Q: The target is acyl carrier protein from Actinomycetes, with this sequence: MSSTEEIIAEVRQVVAQHAHLARDAGSLAESDSLYAAGMTSHASVNVMLGVEDAFDLEFPEQMLTKETFESLESIAAAVRTLEEQQ

The starting nanobody is: QVQLVESGGGLVQAGGSLRLSCAASGFTVSDNGMRWYRQAPGKEREWVAAILSDRGITYYADSVKGRFTISRDNAKNTVYLQMNSLKPEDTAVYYCNVVIAGDSEELQVYWGQGTQVTVSA

All structures and binding effects discussed here are predictions, not measurements.

What happens with G33A/A50I in the binder, where G33 grazes target V45 and L49, and A50 grazes L49?

A: The design is a poorer predicted binder, so the parent sequence stays. I50 packs against target L49, while A33 makes only marginal contact. In the framework, Y37 gains a hydrogen bond to target E58, but W47 leaves target D53. The added bulk may shift how the nanobody sits.

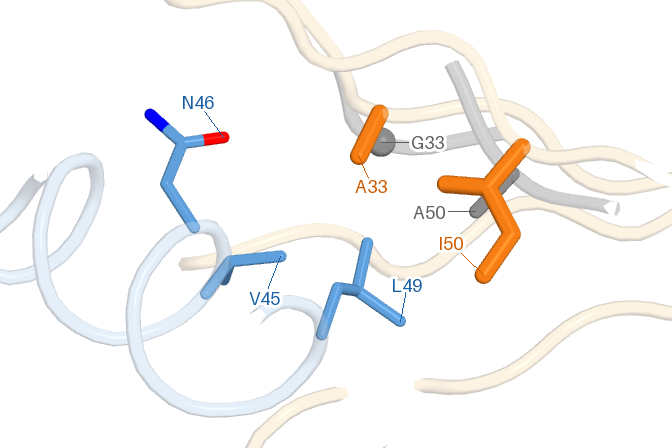
G33A/A50I beside target V45, N46 and L49, with old side chains gray, new ones orange and target residues blue. Each close-up shows one of several predicted models, with close polar atoms joined by dashes; the text goes by what most predictions agree on, which may be fewer bonds.

Q: What about D54P/A101G/L107I? D54 hydrogen-bonds to target H18 and H20, and A101 rests on target S41 and H42. L107 packs against target V45 and L64, with a backbone hydrogen bond to the latter.

A: This is predicted to be severely damaging, and no reliable bound arrangement emerges. Proline cannot supply aspartate's side-chain hydrogen bonds and may distort CDR2, but the three effects cannot be separated.

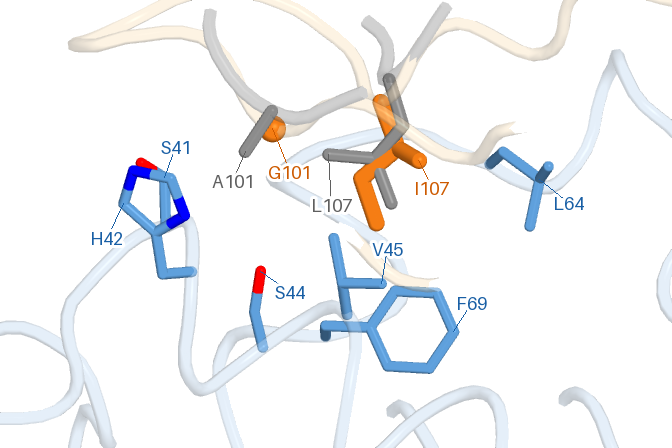
L107I and A101G with target S41, H42, V45 and L64.

Q: L52 in CDR2 lies against target H18, N46 and L49, near D54 and its bonds to the target histidines. How does L52F/D54T fare?

A: Predicted binding diminishes sharply, leaving the nanobody's placement uncertain. The rigid ring may not fit where leucine does, or threonine may fail to replace aspartate's bonds.

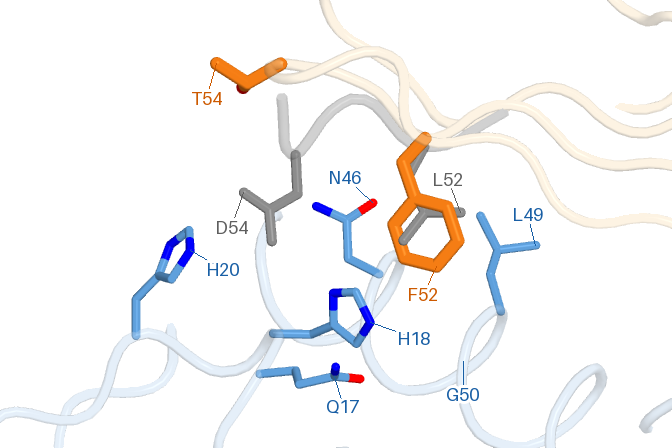
L52F/D54T near target H18, H20, N46 and L49.

Q: And L52Y alone, at that same contact with target H18, N46 and L49?

A: It is predicted to be damaging. There is no dependable complex to inspect, but the substitution stands alone, which suggests that a large, flat side chain suits this site less well than leucine.

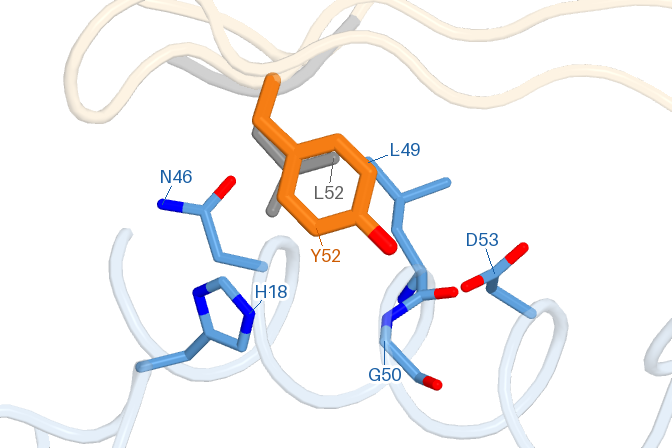
L52Y with target H18, N46, L49, G50 and D53.

Q: Consider G33N/S53Y/Y59Q. G33 lies near target V45 and L49, and S53 hydrogen-bonds to target N46. Y59 bonds to target Q17 and H18 while covering L49, G50 and D53.

A: That gives a much poorer predicted binder with no well-defined position on the target. Two small residues grow and a broad aromatic surface disappears, so crowding and lost packing are both plausible causes.

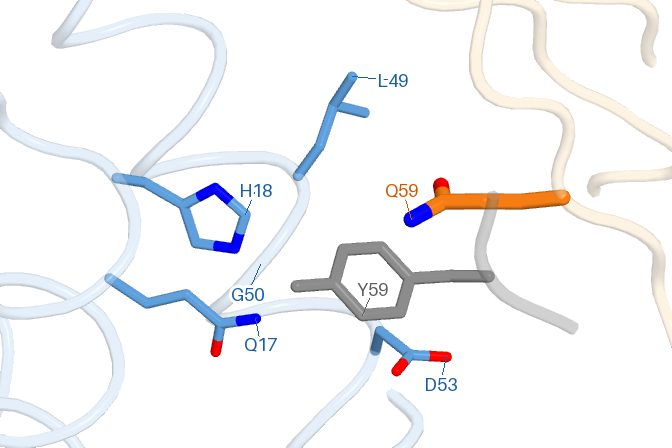
Y59Q beside target Q17, H18, L49, G50 and D53.

Q: What does G33Y/Y59F do? It puts a ring where glycine skims target V45 and L49, and removes the hydroxyl from the tyrosine that bonds to target Q17 and H18.

A: It greatly diminishes predicted binding, and the complex cannot be modelled with confidence. Position 33 may lack room for tyrosine, although the missing hydroxyl at 59 could also contribute.

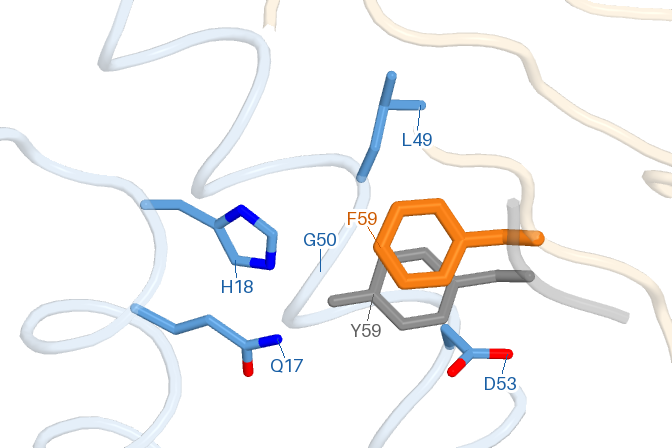
Y59F beside target Q17, H18, L49, G50 and D53.

Q: How about L52Q/V99S/G102H? L52 meets target H18, N46 and L49, V99 packs against target V45 and M48, and G102 just reaches target S41.

A: The combination is predicted to be highly damaging, with no trustworthy binding geometry. Two hydrophobic contact residues become polar, which probably makes them costlier to bury. Histidine may also restrict a loop that glycine leaves flexible.

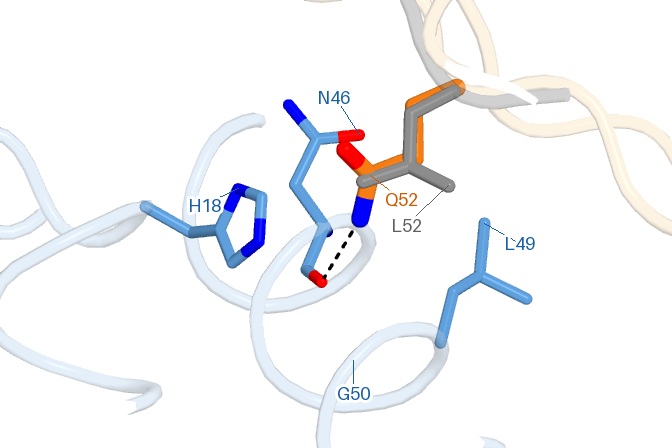
L52Q among target H18, N46, L49 and G50.

Q: What if the only substitution is L52R, again facing target H18, N46 and L49?

A: The result is a far poorer predicted binder, whose contacts are too uncertain to read. Arginine likely brings too much length and a hard-to-bury charge to a site suited to compact, nonpolar packing.

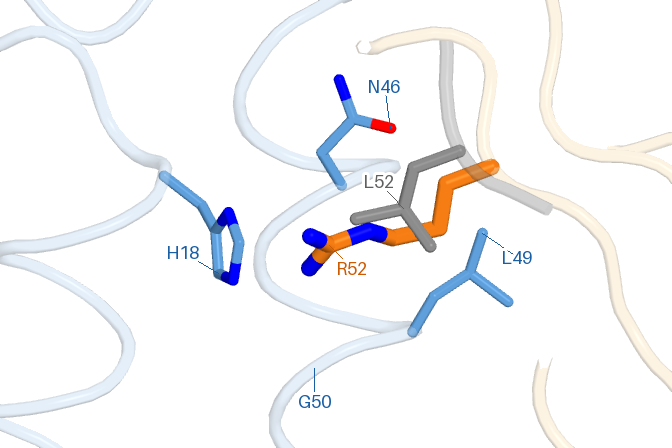
L52R among target H18, N46, L49 and G50.

Q: S53 bonds to target N46, I57 leans on target H18, and G102 brushes target S41. What comes of S53A/I57D/G102R?

A: Predicted binding diminishes. A53 keeps the backbone bond to target N46 and packs against H42, but loses the side-chain bond. D57 and R102 hardly engage the target, and binder D54 loses its bonds to target H18 and H20. A weakened polar network around CDR2 may be responsible.

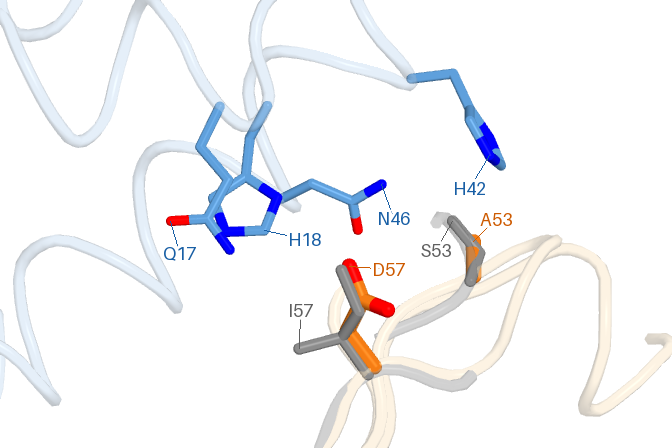
S53A and I57D with target Q17, H18, H42 and N46.

Q: In CDR3, A101 contacts target S41 and H42, and L107 contacts target V45 and L64. How does A101G/L107W compare with the starting nanobody?

A: It is predicted to boost binding greatly and becomes the parent sequence. W107 keeps the backbone bond to target L64 and spreads across S44, V45, M48, L64, T65 and F69. G101 makes little contact, but neighboring G102 gains backbone bonds to target Y35 and S41. Binder V99 also reaches target L64, while W47 loses target D53.

Tryptophan probably fills a broad, largely hydrophobic patch, and glycine may let the loop settle closer. Neither can take sole credit.

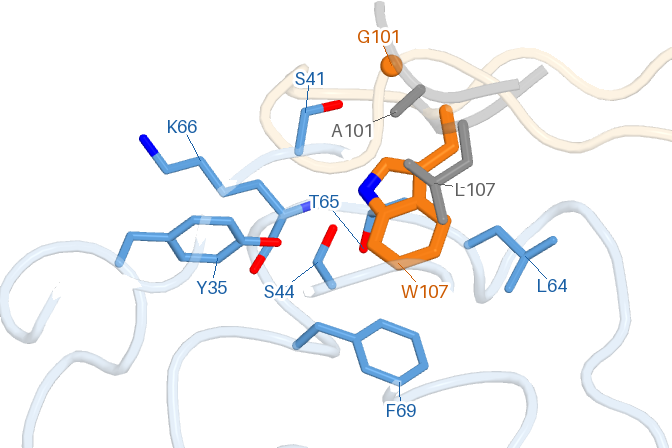
A101G/L107W with target Y35, S41, S44, L64, T65 and F69.

Q: In this parent sequence, I57 only skims target H18. What is the effect of I57T?

A: It is predicted to be tolerated, with essentially no change, and is not carried forward. T57 packs against target H18, but D54 loses its bond to target H20, as does R55 to target Q17. The gain and losses may offset each other.

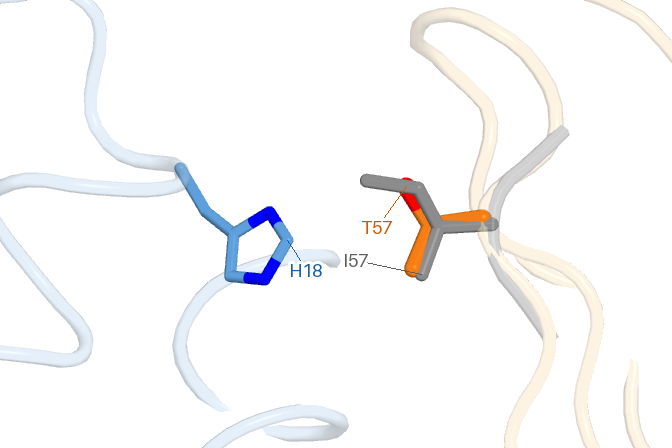
I57T next to target H18.

Q: And D54Q/E105Q/W107M? D54 bonds to target H18 and H20, E105 pairs backbone to backbone with target K66, and W107 covers the patch around target M48, L64 and F69.

A: Predicted binding falls steeply. Q54 keeps only the bond to target H20, and Q105 scarcely meets target K66. M107 gives up target M48, T65 and the backbone bond to L64, while binder G102 and S104 lose backbone bonds too. Methionine may anchor CDR3 less well than tryptophan, though the other substitutions could share the blame.

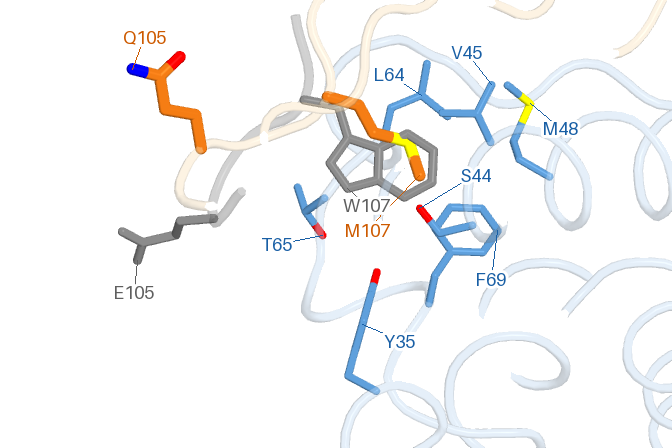
W107M and E105Q with target S44, V45, M48, L64, T65 and F69.

Q: What does G33A do by itself, where glycine sits at the fringe of target V45, N46 and L49?

A: It is predicted to be advantageous and joins the parent sequence. A33 touches the same residues just as lightly, and binder V99 loses its packing with target M48, so the contacts do not explain the gain. Alanine might steady CDR1. The result also casts suspicion on A50I in the first design, although the parent sequence differs.

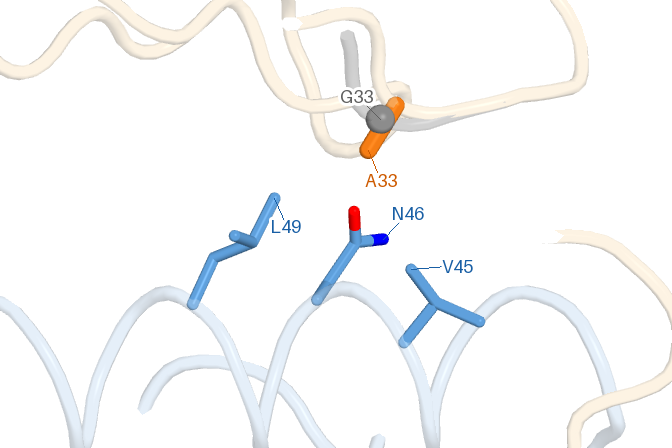
G33A beside target V45, N46 and L49.

Q: A50 lightly contacts target L49, and S104 shares a backbone hydrogen bond with target K66. How does A50I/S104P turn out?

A: This is a much poorer predicted binder, with no convincing bound structure. Proline lacks an amide hydrogen and constrains the backbone, so it could disrupt the pairing with target K66. Isoleucine at 50 may add crowding.

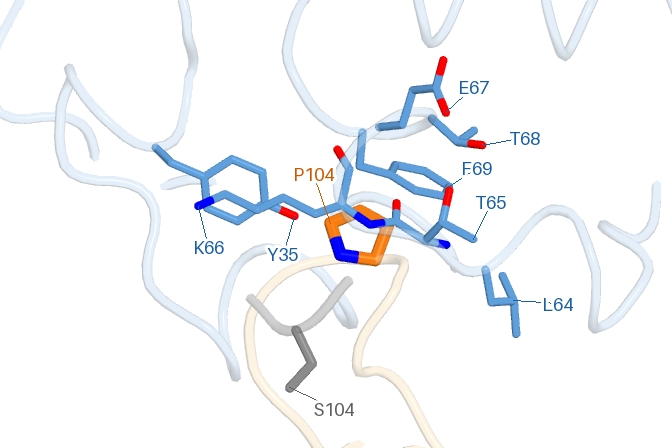
S104P laid onto the parent sequence's pose, near target L64, T65, K66 and E67.

Q: What about S53N/R55I? S53 bonds to target N46 through both backbone and side chain, and R55 bonds to the backbone of target Q17.

A: The pair is predicted to be damaging. N53 still bonds to target N46, but no longer through its backbone. I55 finds no lasting contact, and binder D54 loses its bond to target H18. Again, the likely cost is a disturbed CDR2 hydrogen-bond network.

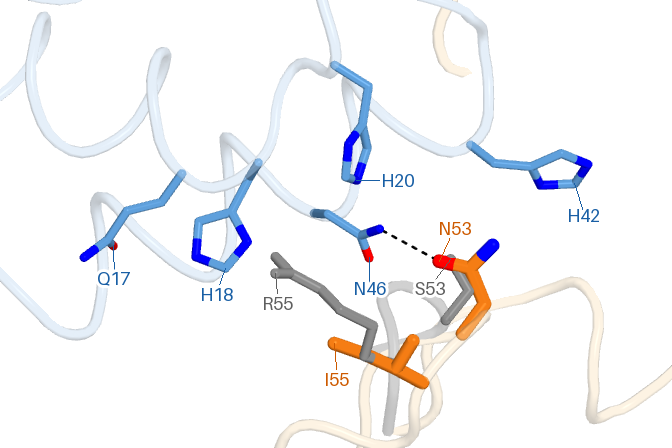
S53N/R55I with target Q17, H18, H20, H42 and N46.

Q: V99 packs against target V45 and L64, E106 grazes target L64 and T65, and V109 rests on target E61. What follows from V99I/E106Y/V109L?

A: The design is a better predicted binder, and all three substitutions are kept. Y106 packs against target T65, L109 reaches both target E61 and L64, and I99 retains only target V45. Binder Y59 gains packing with target L49. R35 loses its salt bridge to target E52, and W111 its hydrogen bond to target E61. Added packing seems to outweigh those polar losses, though the individual contributions are unresolved.

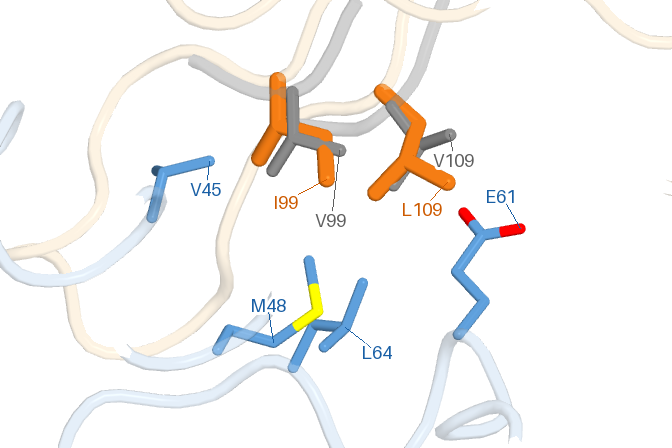
V99I and V109L with target V45, M48, E61 and L64.

Q: Which design comes out best overall?

A: The one carrying G33A/V99I/A101G/E106Y/L107W/V109L, a far better predicted binder than the start, with a confidently modelled interface. Its sequence is: QVQLVESGGGLVQAGGSLRLSCAASGFTVSDNAMRWYRQAPGKEREWVAAILSDRGITYYADSVKGRFTISRDNAKNTVYLQMNSLKPEDTAVYYCNVIIGGDSEYWQLYWGQGTQVTVSA

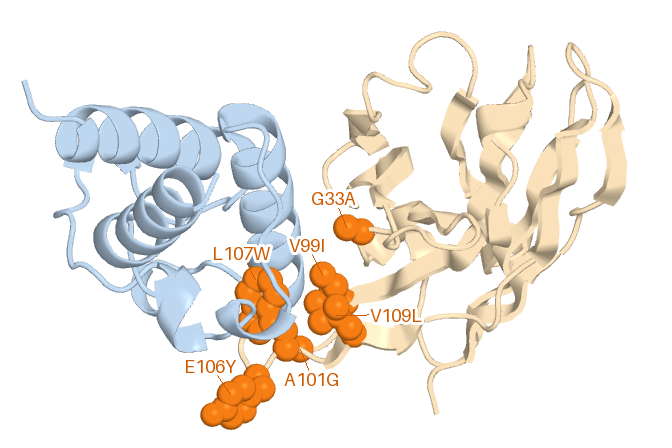
The whole final complex, with the target pale blue, the binder pale orange and side chains that differ from the start as orange spheres.

Q: What does this target want from a binder?

A: The predictions favor a CDR3 that covers the target's hydrophobic patch at V45, M48, L64 and F69. That means tryptophan at binder position 107, accompanied by glycine at 101, with aliphatic residues at 99 and 109 and tyrosine at 106, though these preferences come from grouped substitutions. The loop's backbone also contributes: G102 bonds to target Y35, S41 and S44, while S104 and E105 pair with target K66.

In CDR2, they favor leucine at 52, with polar S53, D54 and R55 bonding to target N46, H18, H20 and Q17, and aromatic Y59 lying across target L49, G50 and D53. Alanine suits binder position 33, and 57 accepts isoleucine or threonine.

The clearest things to avoid are tyrosine and arginine at 52. Combined substitutions also argue, less directly, against phenylalanine or glutamine there, bulk at 33 or 50, proline at 54 or 104, and changes that strip CDR2 of its hydrogen bonds.